The target is HypA, a hydrogenase maturation factor from Pseudomonadota. Its site combines an exposed strand, available for backbone pairing, with a neighbouring helix, and offers hydrophobic side chains bordered by charged ones.

Target sequence: MSAMPSSAWMPPWLRNHTLCGRPWRRVAMHELALCRALITCAERELAKHPGRQLRALQVSVGALSGCEPDLLAHLFPHASPDTSAAGAKLEITFQPARVRCRRCGQEAEVAPSALCCPACGSLAVQLIAGDGVLLTSLTLREDAHVQ

Starting minibinder, 70 residues: SLSFPERHRLEMESVVETYKPDFTSYRVFRENAGGNDYDIIAFRDSRTGREMIFIFDMQGEYEIIFRQRV

Predicted starting complex, target first:
């Protein structure tokens, strides 16, 4: 059976923290998993660049992603030690929800509560941005000891 | 050591070897922003179809722009 244990494991240092006046457990599990996924993606790309190290990661957090940007930023320095992302900066940009109307062709920013075309009122819209967390870029620099 | 134009040329060559661009999409240009010069290449990775942009600065850093859903 290749079923792995769920990702319910929690680092000991995070169990007793509160964040923004709330117990972190219910909110932080998602964002911690995202930090780890971001680091894994960054390490995979970094491996293609021998002699380089990560200086920064740029991340887009969508309005419909369910991810809290401030929490992601808070957790990143706790998830990045002992990885290739240690000391790297996490730079976050918010991405509003955007749709393309299938009826009239207009693209528009929409409220998360009203996913419809603001120009013609159609419900036949395609979401084109704002539904996920994207690693959008990496900044690399030369290792200090590269000869 | 190498000047930055020479370094950028070698880095661009390394990127081409690593990612194997679809050369119909390959673009090279230079931008000045905030008083700094940047060399830029943009292309589709021929193996994965992934669109990529590399921005090389005068500090020895470069930025890799792509879109990876997490």
């Amino acid at each position: 059976m290749s079923a792995m244990p769920s990702s319910a494991w929690m680092p000991p240092w995070l169990r007793n923290h509160t964040l923004c006046g709330r117990p972190w457990r219910r909110v932080a599990m998602h964002e911690l998993a995202l930090c780890r996924a971001l680091i894994t993606c960054a390490e995979r790309e970094l491996a293609k660049h021998p002699g380089r190290q990560l200086r920064a990661l740029q991340v887009s957090v969508g309005a419909l992603s369910g991810c809290e940007p401030d929490l992601l930023a808070h957790l990143f320095p706790h998830a990045s030690p002992d990885t290739s992302a240690a000391g790297a900066k996490l730079e976050i940009t918010f991405q509003p929800a955007r749709v393309r109307c299938r009826r009239c062709g207009q693209e528009a920013e929409v409220a998360p509560s009203a996913l419809c075309c603001p120009a013609c009122g159609s419900l036949a819209v395609q979401l084109i941005a704002g539904d996920g967390v994207l690693l959008t870029s990496l900044t690399l620099r030369e290792d200090a000891h590269v000869q | 050591s190498l000047s930055f134009p020479e370094r950028h040329r070698l880095e661009m060559e390394s990127v081409v070897e690593t990612y194997k661009p679809d050369f119909t999409s390959y673009r090279v240009f230079r931008e000045n922003a905030g008083g700094n010069d940047y060399d830029i290449i943009a292309f589709r990775d021929s193996r994965t179809g992934r669109e990529m942009i590399f921005i090389f600065d005068m500090q020895g850093e470069y930025e890799i722009i792509f879109r990876q859903r997490v």

All structures and effects on binding described here come from prediction, not from laboratory measurement.

The binder's fourth strand and tail run along the target strand, binder residues 62, 64, 66, 68 and 70 forming backbone hydrogen bonds from target Leu140 to Val133. The binder's first helix meets target Glu45, Lys48, His49 and Arg52. Each candidate carries swaps in the binder and is compared with the reference, the best design so far.

The first candidate swaps Glu61 to Leu and Ile64 to Trp in the fourth strand. Glu61 forms salt bridges with target Arg55 and Arg141, while Ile64 rests against target His49 and Leu140. With both swaps present, the binder's hold is predicted to loosen greatly, and the starting design remains the reference. No reliable pose emerges. Lost charge pairing or crowding by the indole could be responsible, but the two cannot be separated.

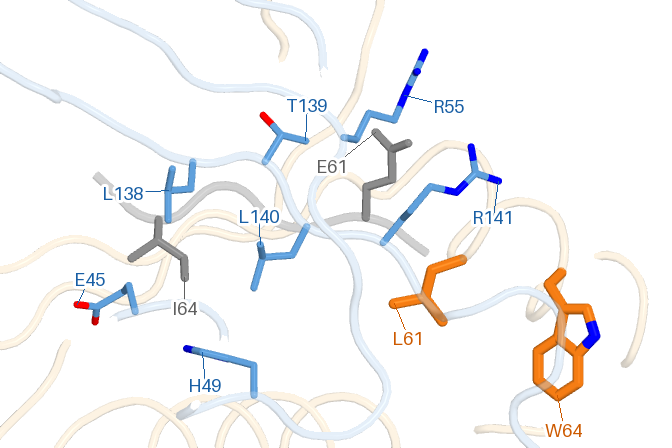
Ile64 to Trp and Glu61 to Leu, laid onto the earlier pose, with old side chains gray, new ones orange, and target residues, including His49, Arg55, Leu140 and Arg141, blue. These views use one predicted model apiece and draw its polar contacts as dashes; the discussion ignores those that don't recur across predictions.

Glu63 to Thr alters a strand residue that touches and hydrogen-bonds to target Ser137. The modelled grip of this variant tightens, and it becomes the reference. Threonine bonds to target Thr139 instead, while binder Val70 loses its packing against target Val133. A short, β-branched side chain suits a strand, which may matter as much as the new bond.

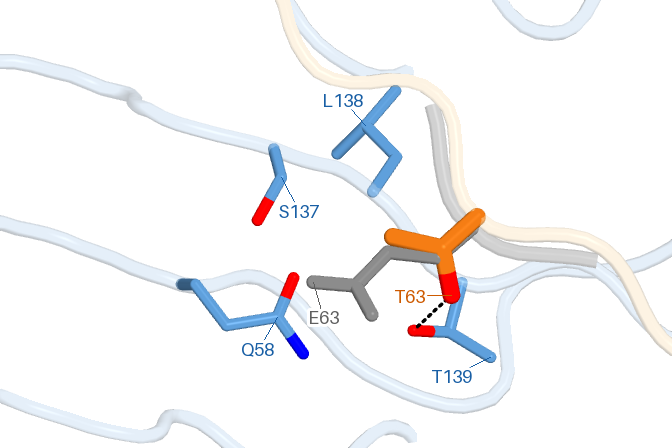
Glu63 to Thr beside target Ser137, Leu138 and Thr139.

The next candidate combines Leu10 to Ala with Tyr62 to Leu. Leu10, in the first helix, has no lasting target contact; Tyr62 hydrogen-bonds to target His49 and lies against it, Arg52 and Leu140. The pair seems to enhance predicted affinity, and both swaps are carried forward. Ala10 stays clear of the target, Leu62 keeps only the packing and backbone bond with target Leu140, and binder Thr63 loses its bond to target Thr139. These contacts do not explain the gain, and neither swap can be credited alone.

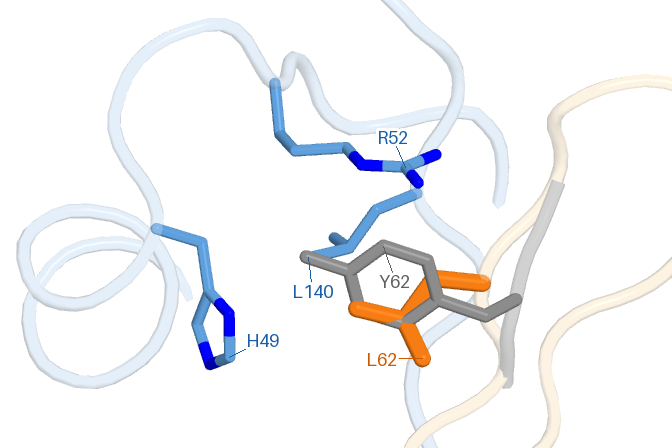
Tyr62 to Leu among target His49, Arg52 and Leu140.

Gly60 to Gln adds a side chain to a strand residue whose backbone hydrogen-bonds to target Arg52. With glutamine present, the computed hold stays about the same, and the reference is kept. The backbone bond persists, Gln60 touches target Glu142, and binder Arg7 forms a salt bridge with that glutamate. These additions may be too exposed to contribute much.

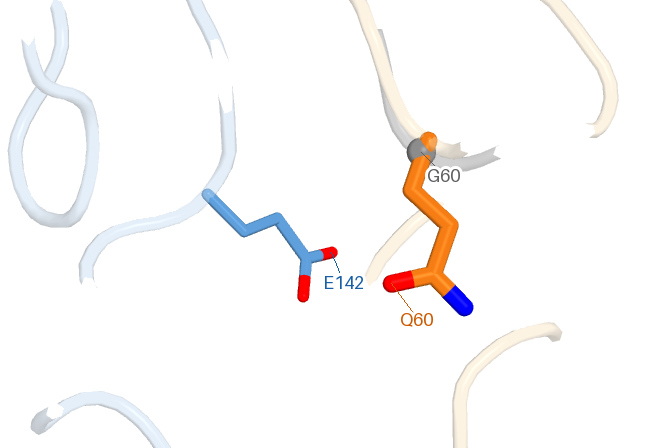
Gly60 to Gln near target Glu142.

Val70 to Ile enlarges the binder's terminal residue, which touches target Ala37 and Leu38 and pairs with the backbone of target Val133. The predicted grip neither tightens nor loosens appreciably, so valine stays. Isoleucine preserves the pairing and meets target Leu38, Cys41, Val133 and Leu135, while binder Gln68 also reaches that cysteine. The hydrophobic patch apparently accepts either branched side chain.

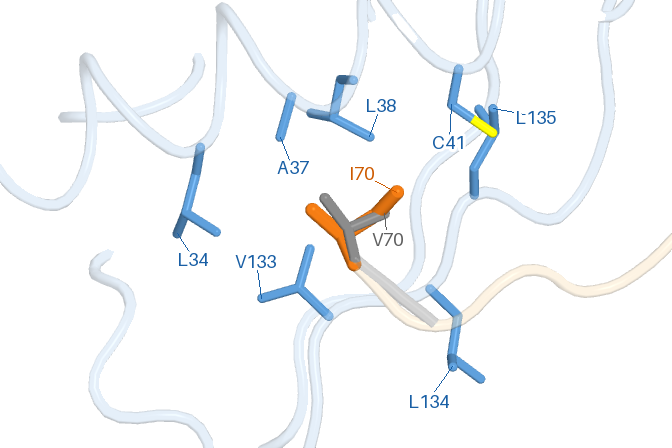
Val70 to Ile with target Ala37, Leu38, Cys41, Val133 and Leu135.

Leu62 to Arg puts a charge where the binder's strand leans on target Leu140. The swap seems to diminish predicted affinity sharply and is set aside. Arginine retains the packing and backbone bond and adds a hydrogen bond to target His49, but it lies close to target Arg52. Repulsion between the positive charges probably outweighs the added bond.

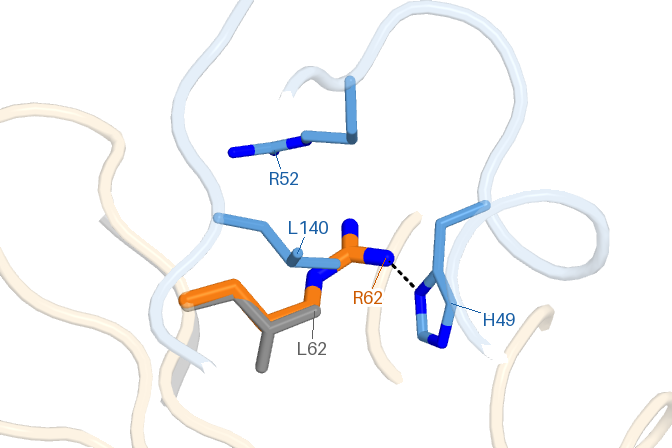
Leu62 to Arg among target His49, Arg52 and Leu140.

In the first helix, Glu11 to Leu replaces the salt-bridge partner of target Arg52. Provided leucine is present, the hold is expected to loosen, so Glu11 is retained. Leu11 finds no steady partner, and binder Phe54 parts from target His49. Binder Leu62 now touches target Arg52 and binder Thr63 bonds to target Thr139, but these contacts appear not to make up for the charge pair.

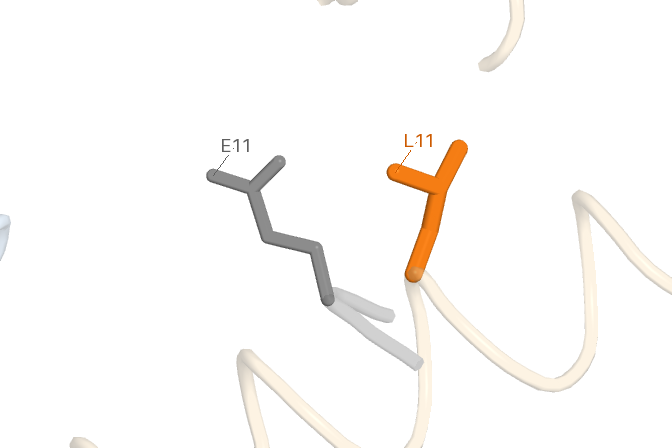
Glu11 to Leu, with the old binder laid onto the new pose and no target residue near enough to draw.

Tyr19 to Lys changes a helix residue that lies against target Glu45, Lys48 and His49, hydrogen-bonding to the glutamate and histidine. The variant's modelled grip loosens, and tyrosine stays. Lysine forms a salt bridge with target Glu45, but gives up target His49, which binder Glu11 now engages, and brings its charge near target Lys48. A neutral ring with a hydroxyl probably suits this patch of mixed charge better.

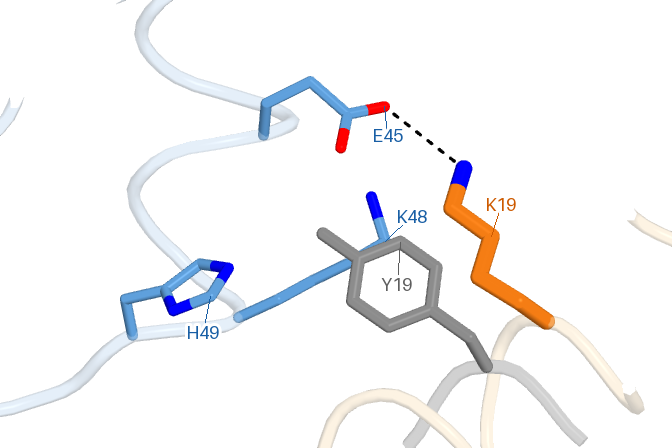
Tyr19 to Lys facing target Glu45, Lys48 and His49.

Ile65 to Ser shrinks a strand residue that rests on target Ser137. This seems to leave computed affinity intact, and the reference stands. Serine only grazes target Thr136 and Ser137. Binder Phe66 exchanges contact with target Ser137 for target Glu45, and binder Gln68 meets target Cys41. Isoleucine presumably gains little from its small polar neighbour.

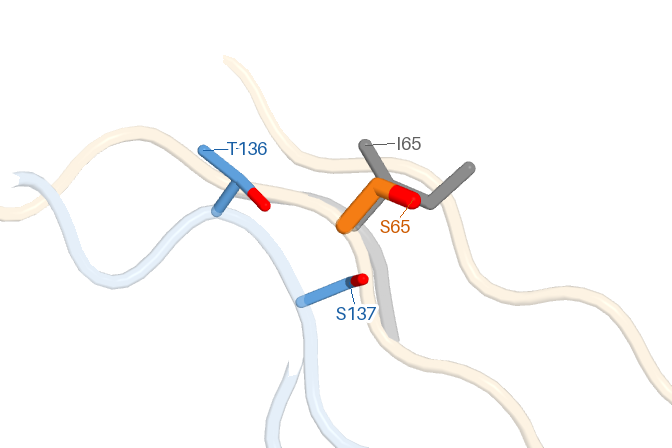
Ile65 to Ser opposite target Thr136 and Ser137.

In the tail, Arg69 to Gly removes a side chain that touches target Leu134 and engages target Asp131 through a salt bridge and a hydrogen bond to its backbone. With glycine present, the predicted hold loosens, and the swap is dropped. The pose shifts: Gly69 has no stable contact, binder Gln68 loses its backbone bond to target Leu135, and binder Val70 leaves target Ala37 and Leu38. Lost packing and added flexibility together may unsettle the tail.

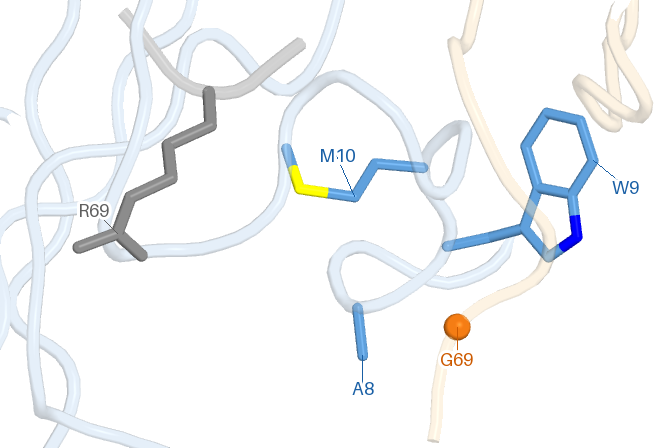
Arg69 to Gly, with the old binder laid onto the new pose and target Ala8, Trp9 and Met10 drawn.

Pro21 to Lys concerns a first-helix position with no persistent target contact. The computed grip of this variant tightens, making it the new reference. Lys21 also stays off the target, but binder Arg7 gains a salt bridge with target Glu142, and binder Met52 settles against target Glu45. The benefit is probably indirect: proline lacks a backbone amide hydrogen and constrains a helix, so replacing it may let the binder seat better.

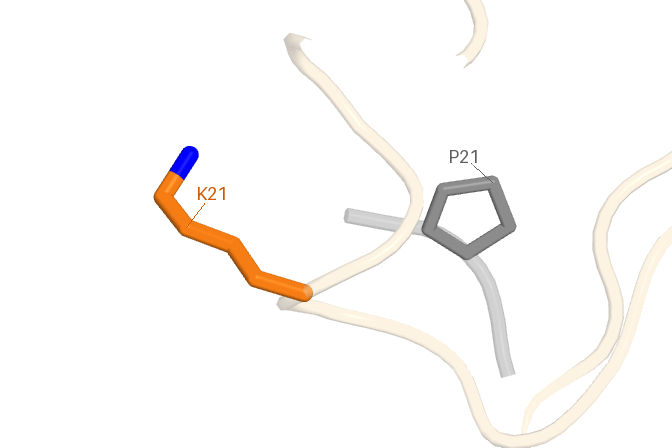
Pro21 to Lys, with the old binder laid onto the new pose and no target residue within drawing range.

Arg67 to Glu reverses the charge of a tail residue that only brushes target Leu134, Leu135 and Thr136. Predicted affinity seems essentially unchanged, and arginine remains. Glutamate skims the same two leucines, suggesting that this side chain is too loosely engaged for its charge to matter.

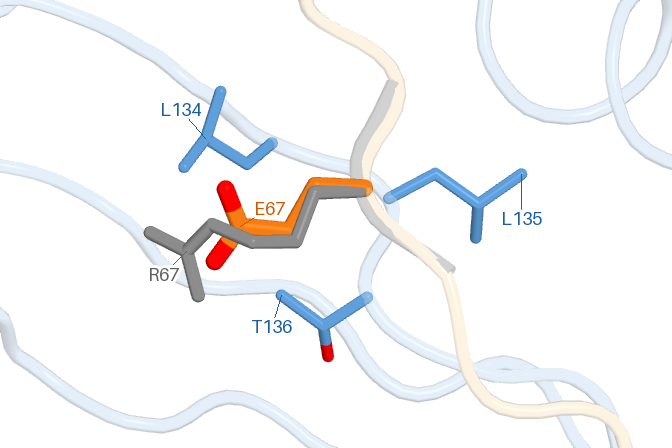
Arg67 to Glu alongside target Leu134, Leu135 and Thr136.

Another candidate joins Phe4 to Leu with Leu62 to Ile. Phe4, in the first helix, has no regular target partner, while Leu62 packs and pairs with target Leu140. With both swaps present, the hold is expected to stay much the same, and neither is adopted. Leu4 remains unengaged. Ile62 keeps the backbone bond but moves its packing to target Arg52, and binder Glu61 touches target Arg141, apparently an even exchange.

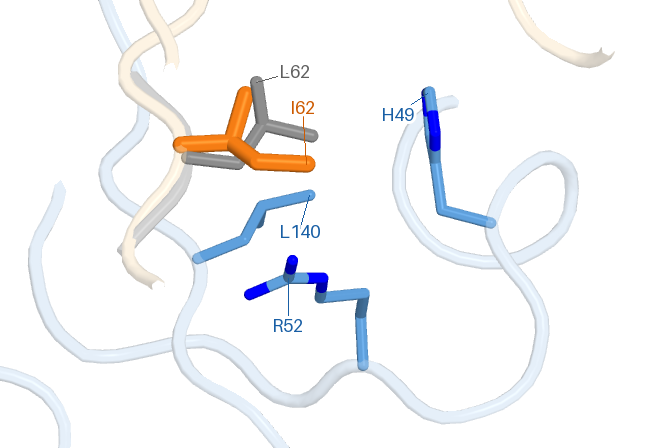
Leu62 to Ile, from the double swap, with target His49, Arg52 and Leu140.

Ile64 to Val trims a carbon from the strand residue that sits against target His49 and Leu140 and pairs with target Leu138. The variant's predicted grip loosens, so isoleucine is kept. Valine maintains the contacts with both leucines but touches target Glu45 in place of His49. The links from binder Arg7 to target Glu142 and from binder Met52 to target Glu45 also disappear. Valine is probably too short to fill this space as well.

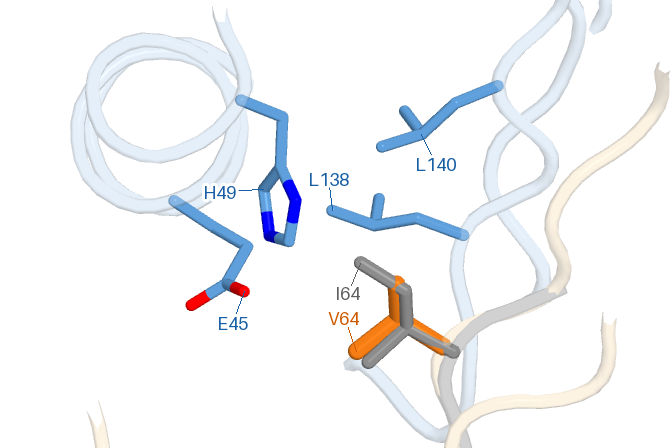
Ile64 to Val amid target Glu45, His49, Leu138 and Leu140.

Ile64 to Trp is next paired with Gln68 to Met, altering both that contact with target His49 and Leu140 and a tail residue bonded to the backbone of target Leu135. Together they seem to diminish modelled affinity greatly, and both are discarded. The binder cannot be placed with confidence. Both candidates bearing Trp64 share this result, which points to its bulk, although neither tests it alone.

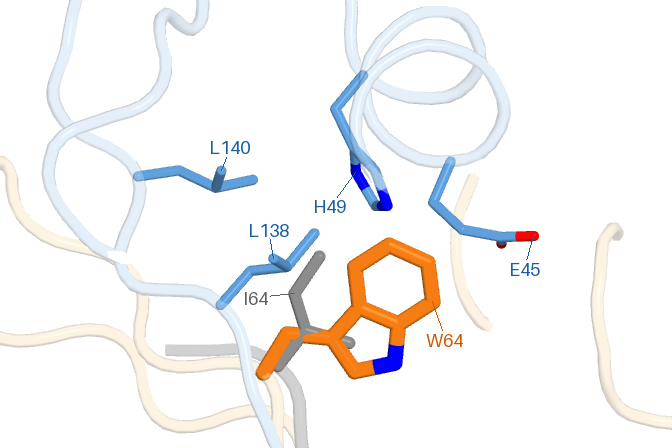
Ile64 to Trp with target Glu45, His49, Leu138 and Leu140.

Arg69 to Met puts a long neutral chain where the tail meets target Asp131 and Leu134. Provided methionine is present, the predicted hold stays about level, and the reference is unchanged. Methionine lacks the salt bridge but lies against target Gly132 and Leu134. Set beside the glycine result, this suggests that a side chain able to pack here matters more than its charge.

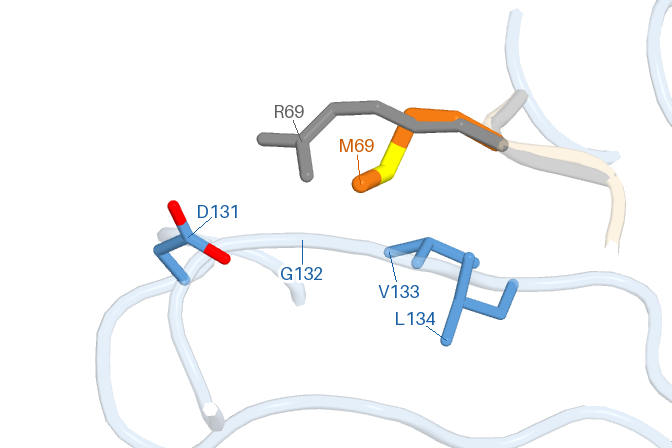
Arg69 to Met beside target Asp131, Gly132 and Leu134.

Leu62 to Ile now comes alone, at the strand's contact with target Leu140. The computed grip neither tightens nor loosens to any clear degree, and leucine stays. Isoleucine again keeps the backbone bond and leans on target Arg52; binder Glu61 reaches target Arg141, while binder Arg7 loses its bridge to target Glu142. Either aliphatic isomer appears to serve.

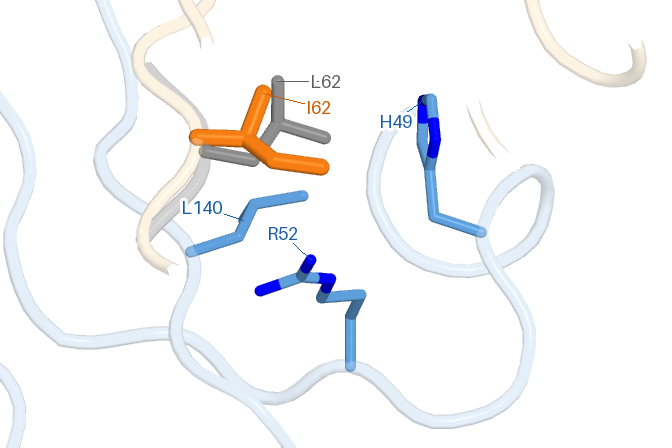
Leu62 to Ile alone, with target His49, Arg52 and Leu140.

Arg69 to Lys changes the basic group facing target Asp131 and Leu134. The swap seems to leave predicted affinity intact and is not carried forward. Lysine keeps the salt bridge and the leucine contact but not the hydrogen bond to the aspartate's backbone, which therefore looks dispensable.

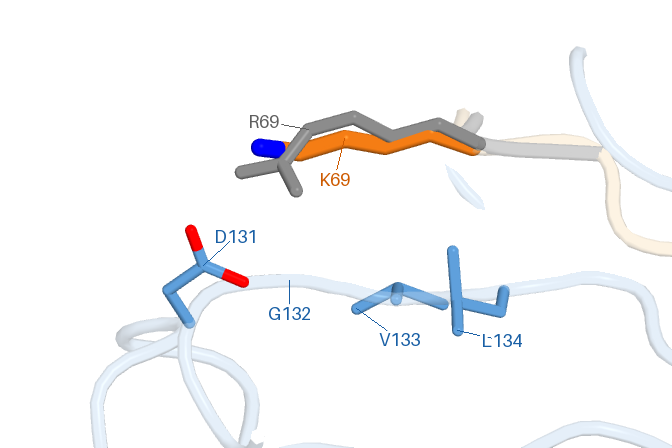
Arg69 to Lys beside target Asp131, Gly132 and Leu134.

The best design overall carries Leu10 to Ala, Pro21 to Lys, Tyr62 to Leu and Glu63 to Thr. It is predicted to bind far better than the starting design, and its interface is modelled with confidence.

Final sequence: SLSFPERHRAEMESVVETYKKDFTSYRVFRENAGGNDYDIIAFRDSRTGREMIFIFDMQGELTIIFRQRV

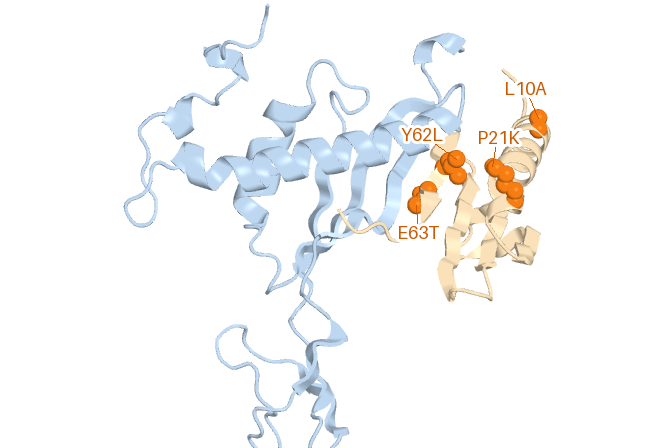
The whole final complex, with the target pale blue, the binder pale orange, and side chains that differ from the start as orange spheres.

Against HypA, the predictions favor a binder strand and tail paired with the target backbone from Val133 to Leu140. Binder position 64 prefers isoleucine against target His49 and Leu140; valine does worse, and tryptophan is suspect. Position 62 suits leucine or isoleucine and strongly disfavors arginine, probably because target Arg52 is near. In the tail, Phe66, never varied, packs along the target strand, position 69 accepts the long chains of arginine, lysine or methionine but not glycine, and position 70 takes valine or isoleucine.

Around this strand, the predictions favor binder Glu11 opposite target Arg52, and tyrosine over lysine at binder position 19, facing target Glu45, Lys48 and His49. Binder Glu61 keeps its salt bridge with target Arg55, though its worth is never isolated. Binder positions 60, 65 and 67 tolerate the swaps tried. Threonine at 63 and lysine in place of proline at 21 are both favored despite having no steady target contact in the final complex, which suggests choosing residues that suit the binder's own strand and helix as well as the target's surface.